# Nanobody substitutions against a DUF7344 protein

The target is a DUF7344 domain-containing protein from *Natrinema*.

Target sequence: MAQTRQATLETDTVFTILSNTTHRSLLWYLSAVERATVRELAGHLAPSNDDGSDSRLESHQSALVALTHDHLPRLAAYGVVDYDRSADDVTIGPNFDEVKPFLTQFEDVEIDSVE

Starting nanobody, numbered sequentially along the chain: QVQLVESGGGLVQAGGSLRLSCGASGTTFTFFAMGWYRQASGKQRELVASILSDGRTNYADSVKGRFTISRDNAKNTVYLQMNSLKPEDTAVYYCKAQDEPGGIYGEYWGQGTQVTVSS

This is the structural model for those sequences.
Amino acid sequence: MAQTRQATLETDTVFTILSNTTHRSLLWYLSAVERATVRELAGHLAPSNDDGSDSRLESHQSALVALTHDHLPRLAAYGVVDYDRSADDVTIGPNFDEVKPFLTQFEDVEIDSVE
Amino acid sequence: QVQLVESGGGLVQAGGSLRLSCGASGTTFTFFAMGWYRQASGKQRELVASILSDGRTNYADSVKGRFTISRDNAKNTVYLQMNSLKPEDTAVYYCKAQDEPGGIYGEYWGQGTQVTVSS
């Protein structure tokens, strides 16, 4: 039997993954819940609008599409999440711990523009 | 520095109830996601319940309907109400605090409190 070889993410790959704001939001959420449906993740990405906008349904659908066709397949390919498309189930993957420490290194710019 | 201190653990008979508390100091946790994890002897630590800053909650399947997480931001405290306890709930329970999305502060853990459920 061949020795089991865990994938180790290169530093450039970790930064590429974490340079995406959607990836950071997803991975933060998964670090807090460890398992979610795609619909729950979409709900997290499409937060409530304080202005009472009715566009939440379109936001949610856009998030679902982006998750299933872009973000989750990419994160799964790196082993950062385990994405079971048939079960609509997303869990933290074997390489999650390689990116998690760096989540705190990526700060969204908090410079509030007063203009 | 941020510190989390769990309390409320102990020995209880199956079917009984316990309420765990996690008191936090060093900063205000209003914007943190808070969670309870448990680790049975010889097992990996697992998420039991979490509560986000906006009040959304999440539960492990094994505890849904029996456990309730809540927070009291005025007291900087998070609670875990555990009802209908089973022997398989026996573990050390840890409180975790996790900063907001995109924050730079990371996460903090308490020292744990033992819960033992006898049959």

All structures, and all judgments of whether a substitution strengthens, weakens or preserves binding, are computed rather than measured.

## Design 1: L52I/K96Q

Given L52I/K96Q, the variant is expected to bind less well than the template, the best design so far. In the starting template, CDR2 Leu52 rests against target Tyr29, and CDR3 Lys96 hydrogen-bonds to the backbone of target Ser31. Isoleucine branches closer to the main chain, and glutamine is shorter than lysine and uncharged. The variant has no reliable pose, and the effects cannot be separated.

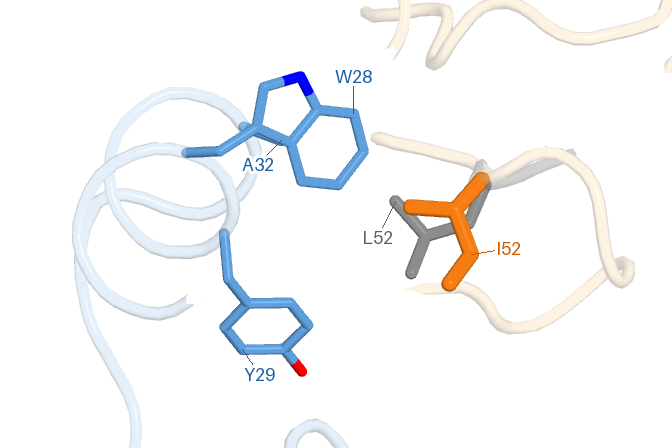
L52I near target Trp28, Tyr29 and Ala32, with the old side chain gray, the new one orange and target residues blue. In every panel, a dashed line is a polar contact in that particular model; only those that persist from model to model count as bonds in the text.

## Design 2: K96P

K96P renders the binder less sticky in the prediction. Proline removes a positive charge near target Lys100, but it cannot donate the hydrogen bond to Ser31 and it constrains the main chain. No dependable pose emerges. Both replacements of Lys96 accompany losses, suggesting that its bond outweighs the repulsion.

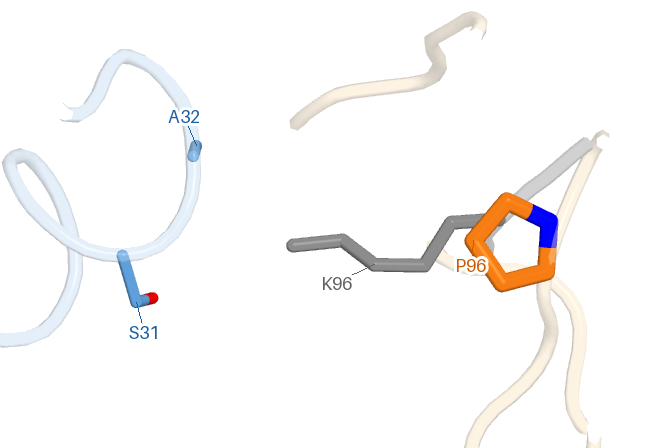
K96P near target Ser31 and Ala32.

## Design 3: G106R

The modelled grip of the G106R variant tightens greatly. Gly106 in CDR3 only grazes target Thr104, whereas arginine forms a salt bridge with target Asp108. A long, positive side chain probably suits this acidic patch. G106R is carried forward in the template.

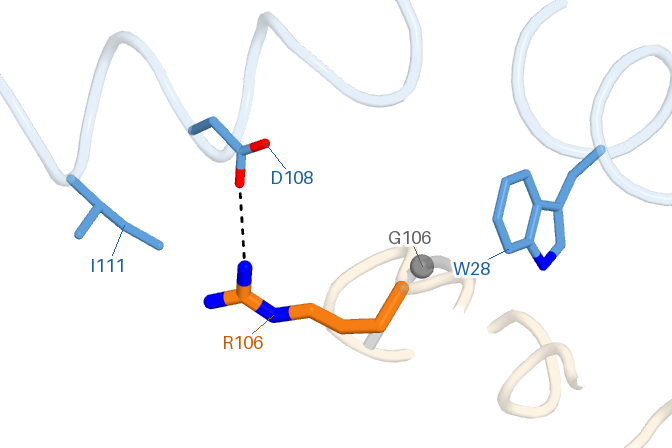
G106R with target Trp28, Asp108 and Ile111.

## Design 4: R56L/R106H/E107W

For R56L/R106H/E107W, the computed change in binding is a large decrease. In the template, CDR2 Arg56 hydrogen-bonds to target Tyr29, while CDR3 Arg106 and Glu107 pair with target Asp108 and Lys100, respectively. The replacements are largely uncharged, and no reliable pose results. Losing the salt bridges is a plausible cause, though no substitution is isolated.

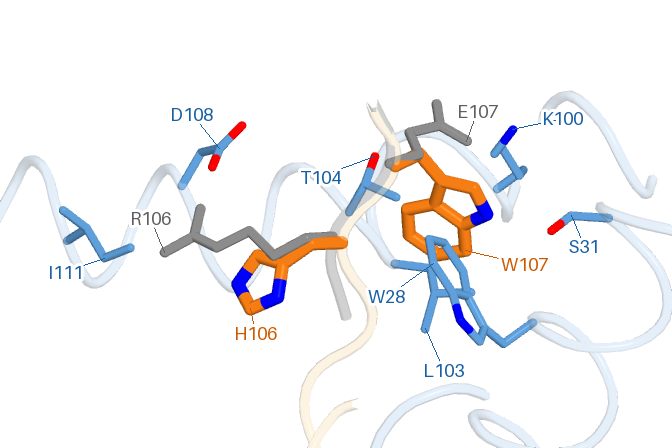
E107W and R106H near target Trp28, Lys100 and Asp108.

## Design 5: Y105G/R106K

With Y105G/R106K in place, the binder is predicted to underperform the template badly. Tyr105 in CDR3 lies against target Trp28 and Leu103, and glycine leaves no side chain to cover them. Lysine keeps the charge of Arg106 but lacks its broad guanidinium group. With the pose uncertain, either change could be responsible.

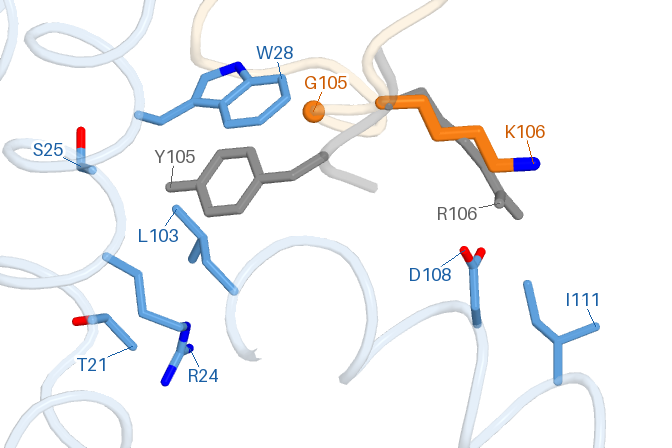
Y105G and R106K near target Trp28, Leu103 and Asp108.

## Design 6: S50D/Y105L

Given S50D/Y105L, the variant is expected to fall far short of the template. CDR2 Ser50 hydrogen-bonds to the backbone of target Ala32, where aspartate would bring a charge and no hydroxyl donor. Leucine at binder position 105 is hydrophobic but lacks a flat ring to lay against target Trp28. The variant cannot be placed reliably.

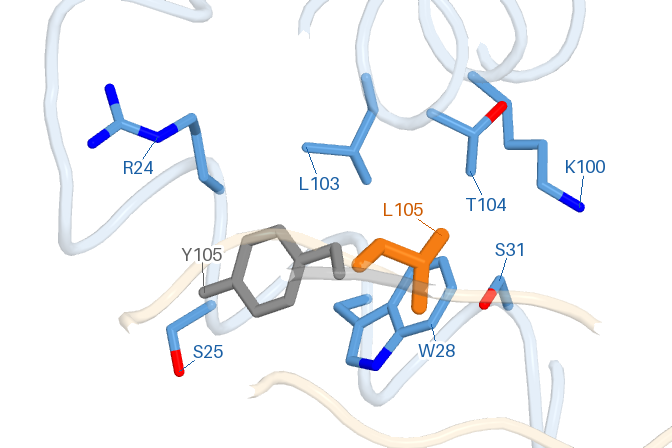
Y105L near target Arg24, Trp28 and Leu103.

## Design 7: R56I/I104S

R56I/I104S makes the binder stickier in the model. Both sites give up contacts: Ile56 loses arginine's bond to target Tyr29, and CDR3 Ser104 merely brushes target Trp28, whereas isoleucine lay against target Glu107. However, binder Tyr105 gains packing against target Phe106. The smaller serine may let the loop settle differently, although it is not tested alone. Both substitutions enter the template.

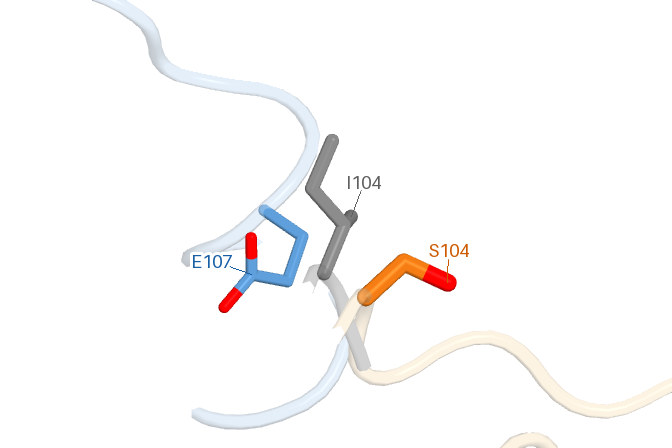
I104S beside target Glu107.

## Design 8: L52F/Y105N/R106G

The predicted grip of the L52F/Y105N/R106G variant loosens sharply. Template Tyr105 now hydrogen-bonds to target Arg24 and packs against Arg24, Trp28, Leu103 and Phe106, a surface too broad for asparagine. Glycine removes Arg106, which here only skims target Trp28, and phenylalanine enlarges Leu52 beside target Tyr29 and Val33. No trustworthy pose remains, and the lost tyrosine is a likely contributor.

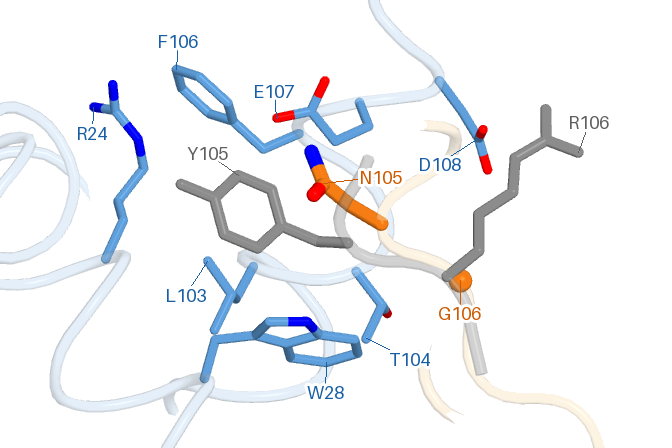
Y105N and R106G near target Arg24, Trp28, Leu103 and Phe106.

## Design 9: F29S

For F29S, computed binding is about unchanged. Neither phenylalanine nor serine at this CDR1 position touches the target consistently, which may explain the tolerance. Binder Phe32 gains packing against target Trp28 and Tyr29, and binder Gln98 bonds to the backbone of target Ala32, without evident benefit. The template is retained.

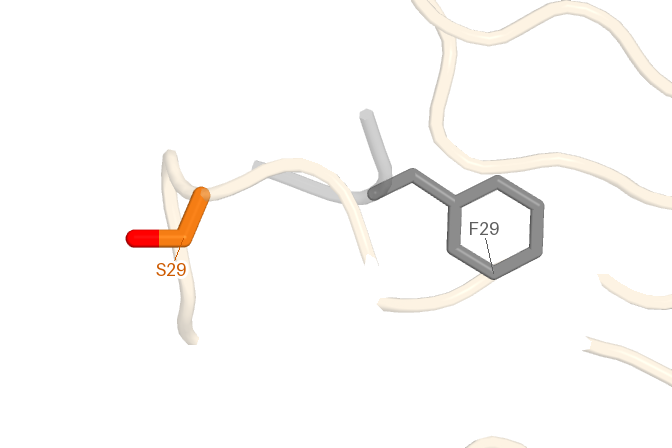
F29S, with no target residue close enough to be drawn.

## Design 10: S50Y/P101L/Y105A

With S50Y/P101L/Y105A in place, the modelled binder does far worse than the template. Tyrosine may crowd target Ala32 and Val33, which Ser50 lightly touches. Leucine replaces the rigid CDR3 Pro101 against target His44, and alanine strips away the ring and hydroxyl of Tyr105. The pose is unresolved, so the loss cannot be apportioned.

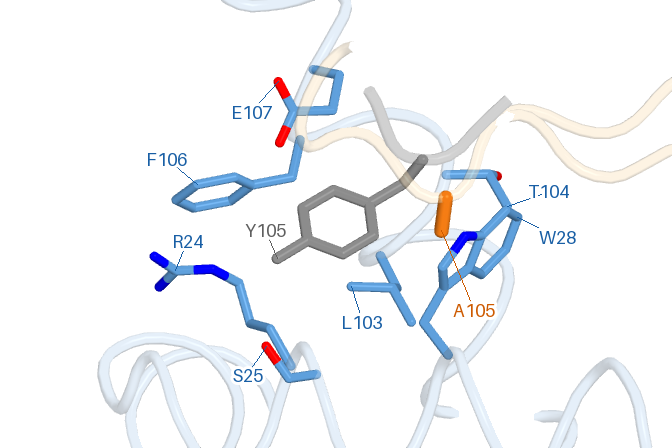
Y105A near target Arg24, Trp28, Leu103 and Phe106.

## Design 11: F32Y/P101I/S104I

Given F32Y/P101I/S104I, the variant is expected to bind far more weakly than the template. CDR1 position 32 makes no lasting contact before or after. The isoleucines give up the contacts of Pro101 with target His44 and Ser104 with target Trp28, and framework Leu47 loses its packing against target Val33. The added hydrophobic bulk evidently finds no partner.

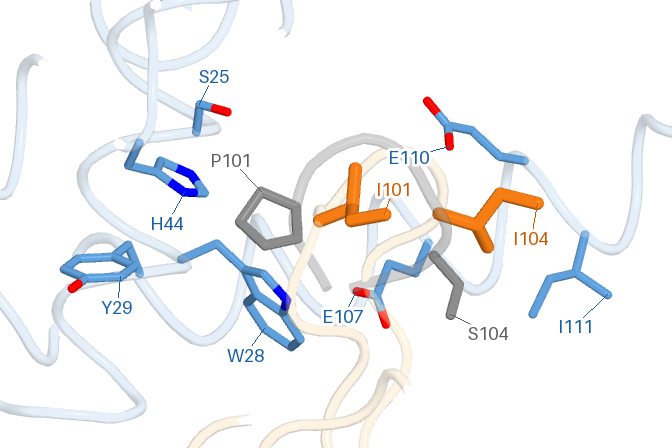
S104I and P101I near target Trp28, His44 and Glu107.

## Design 12: F32Y/P101T

F32Y/P101T leaves the binder much less sticky in the prediction. Neither new residue holds a target contact, and the packing on target His44 disappears. The pose shifts, costing framework Tyr37 its bond to the backbone of target Ser31 and Leu47 its contact with target Val33. F32Y is shared with design 11, which makes its added hydroxyl suspect, though it is never tested alone.

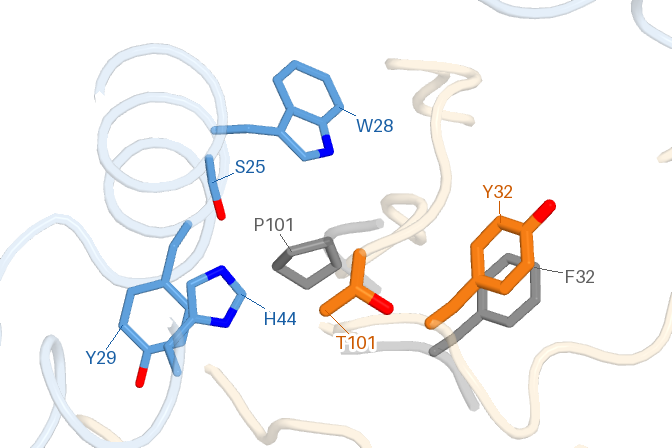
P101T and F32Y near target Trp28, Tyr29 and His44.

## Design 13: L52F/I56R/P101T

The computed grip of the L52F/I56R/P101T variant tightens. Phe52 keeps leucine's contacts with target Tyr29 and Val33 and adds Ala32, as a broader ring might on this hydrophobic patch. Restored Arg56 again bonds to target Tyr29, while Thr101 relinquishes target His44. Elsewhere, binder Asn58 bonds to the backbone of target Val33, the Ser104 backbone bonds to target Trp28, and Tyr105 reaches target Thr104.

All three substitutions join the template, with the credit undivided. The result suggests that L52F and P101T do not by themselves explain designs 8 and 12.

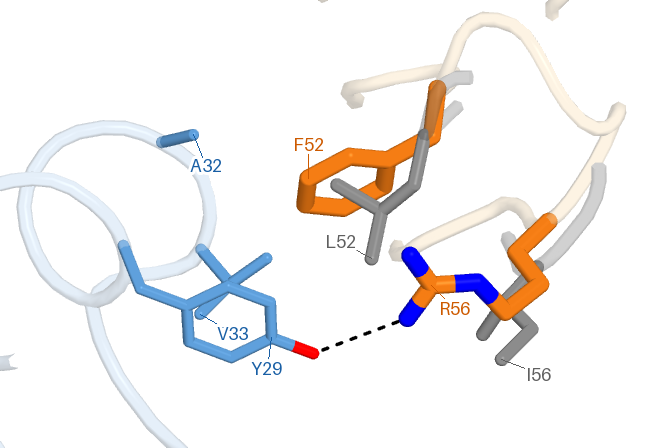
L52F and I56R with target Tyr29, Ala32 and Val33.

## Design 14: S104M/Y105F/E107D

For S104M/Y105F/E107D, the predicted change in binding is a steep decrease. Methionine adds bulk where the Ser104 backbone meets target Trp28. Phenylalanine keeps the ring of Tyr105 but drops the hydroxyl, its likely link to target Arg24. Aspartate shortens binder Glu107, which rests on target Trp28 and pairs with Lys100. No convincing pose is found, suggesting that this CDR3 segment needs a precise fit.

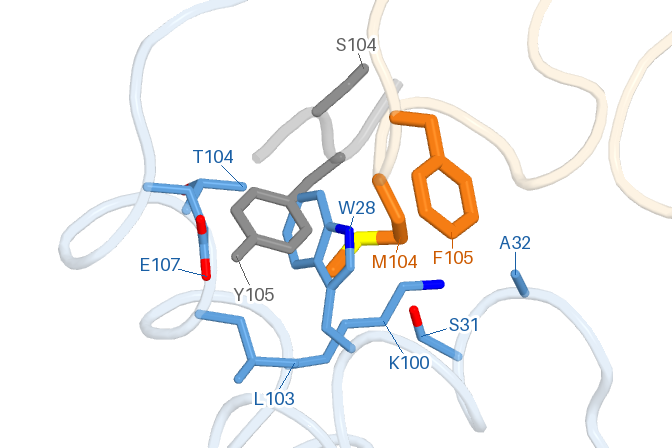
Y105F and S104M near target Trp28, Leu103 and Glu107.

## Design 15: T30I

With T30I in place, the binder is expected to underperform the template. Neither residue at this CDR1 position makes a steady target contact, yet binder Tyr105 loses its packing against target Thr104. The local contacts do not explain the decline.

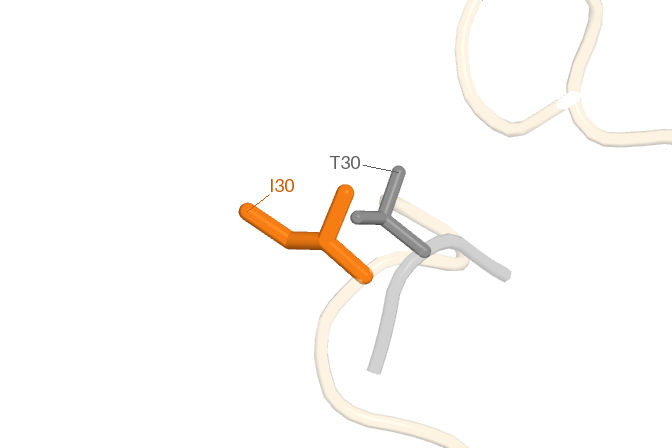
T30I, with no target residue close enough to be drawn.

## Design 16: Q98L

Given Q98L, predicted binding falls short of the template. CDR3 Gln98 packs against target Trp28, Ser31 and Ala32, and hydrogen-bonds to Ser31 and the Trp28 backbone. Leucine preserves the packing but cannot form these bonds. The backbones of binder Asp99 and Ser104 also lose their bonds to target Trp28, as does Tyr105 to target Arg24. New packing by binder Phe32 on target Trp28, Tyr29 and His44 does not compensate. The glutamine amide probably helps hold CDR3 in position.

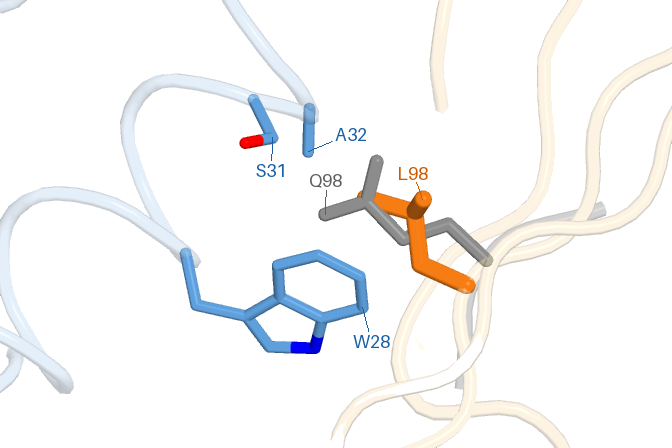
Q98L with target Trp28, Ser31 and Ala32.

## Design 17: Q98N/Y105G

Q98N/Y105G renders the modelled binder far less sticky. Asparagine retains the amide of Gln98 but may be too short for the same bonds to target Trp28 and Ser31. Glycine removes the Tyr105 side chain from between target Arg24 and the helix bearing Leu103. The variant has no reliable pose, and either change may contribute.

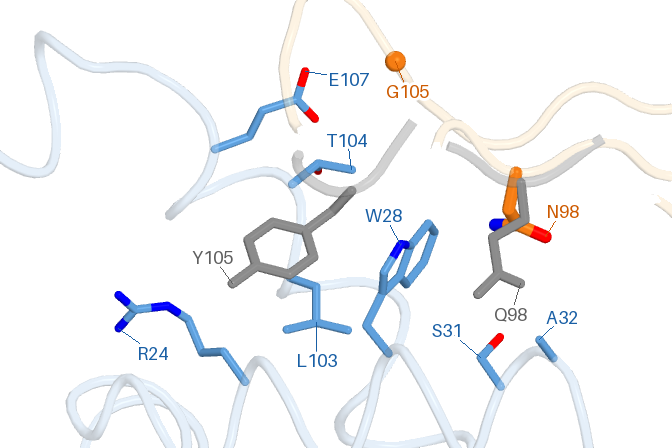
Y105G and Q98N near target Arg24, Trp28, Ser31 and Leu103.

## What the predictions favor

Design 13 is the best overall. It differs from the start by L52F/P101T/I104S/G106R and is predicted to bind far better, with moderate confidence in the interface.

Final sequence: QVQLVESGGGLVQAGGSLRLSCGASGTTFTFFAMGWYRQASGKQRELVASIFSDGRTNYADSVKGRFTISRDNAKNTVYLQMNSLKPEDTAVYYCKAQDETGGSYREYWGQGTQVTVSS

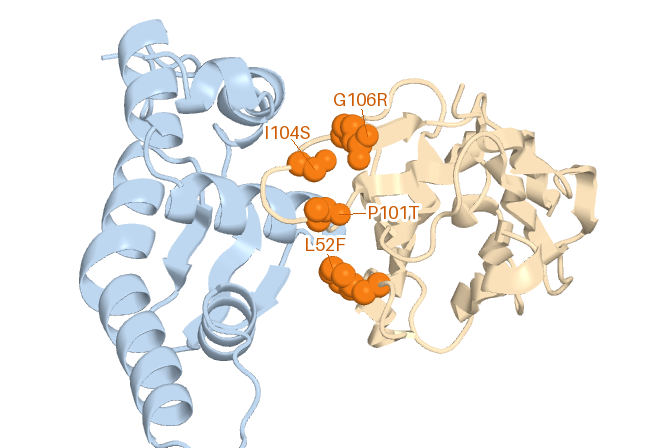
The final complex, with the target pale blue, the binder pale orange and side chains that differ from the start as orange spheres.

The predictions favor a binder that spans the target's helical surfaces around Trp28 and Leu103. Tyrosine at binder position 105 bridges them, and every design replacing it fares far worse, though always alongside other substitutions. Gln98 and Lys96 supply long, polar side chains that bond to the Trp28–Ser31 stretch, supported by Tyr37 and a small Ser50.

Around target Tyr29, Ala32 and Val33, the best model uses an aromatic Phe52 and hydrophobic Leu47, with hydrogen bonds from Arg56 and Asn58. Arg56 appears dispensable, since design 7 improves without it.

Complementary charges complete the site. Arg106 gives the only gain traced to a single substitution and ends up paired with target Glu107 rather than Asp108. Binder Glu107 pairs with target Lys100, and framework Asp61 with target Arg35.

The predictions argue against replacing Tyr105, removing the hydrogen-bonding groups at binder positions 96 and 98, or stripping the CDR3 charges. More tentatively, they disfavor bulk at binder positions 50 and 104 and tyrosine at 32. Even a position without target contacts calls for care, as T30I shows.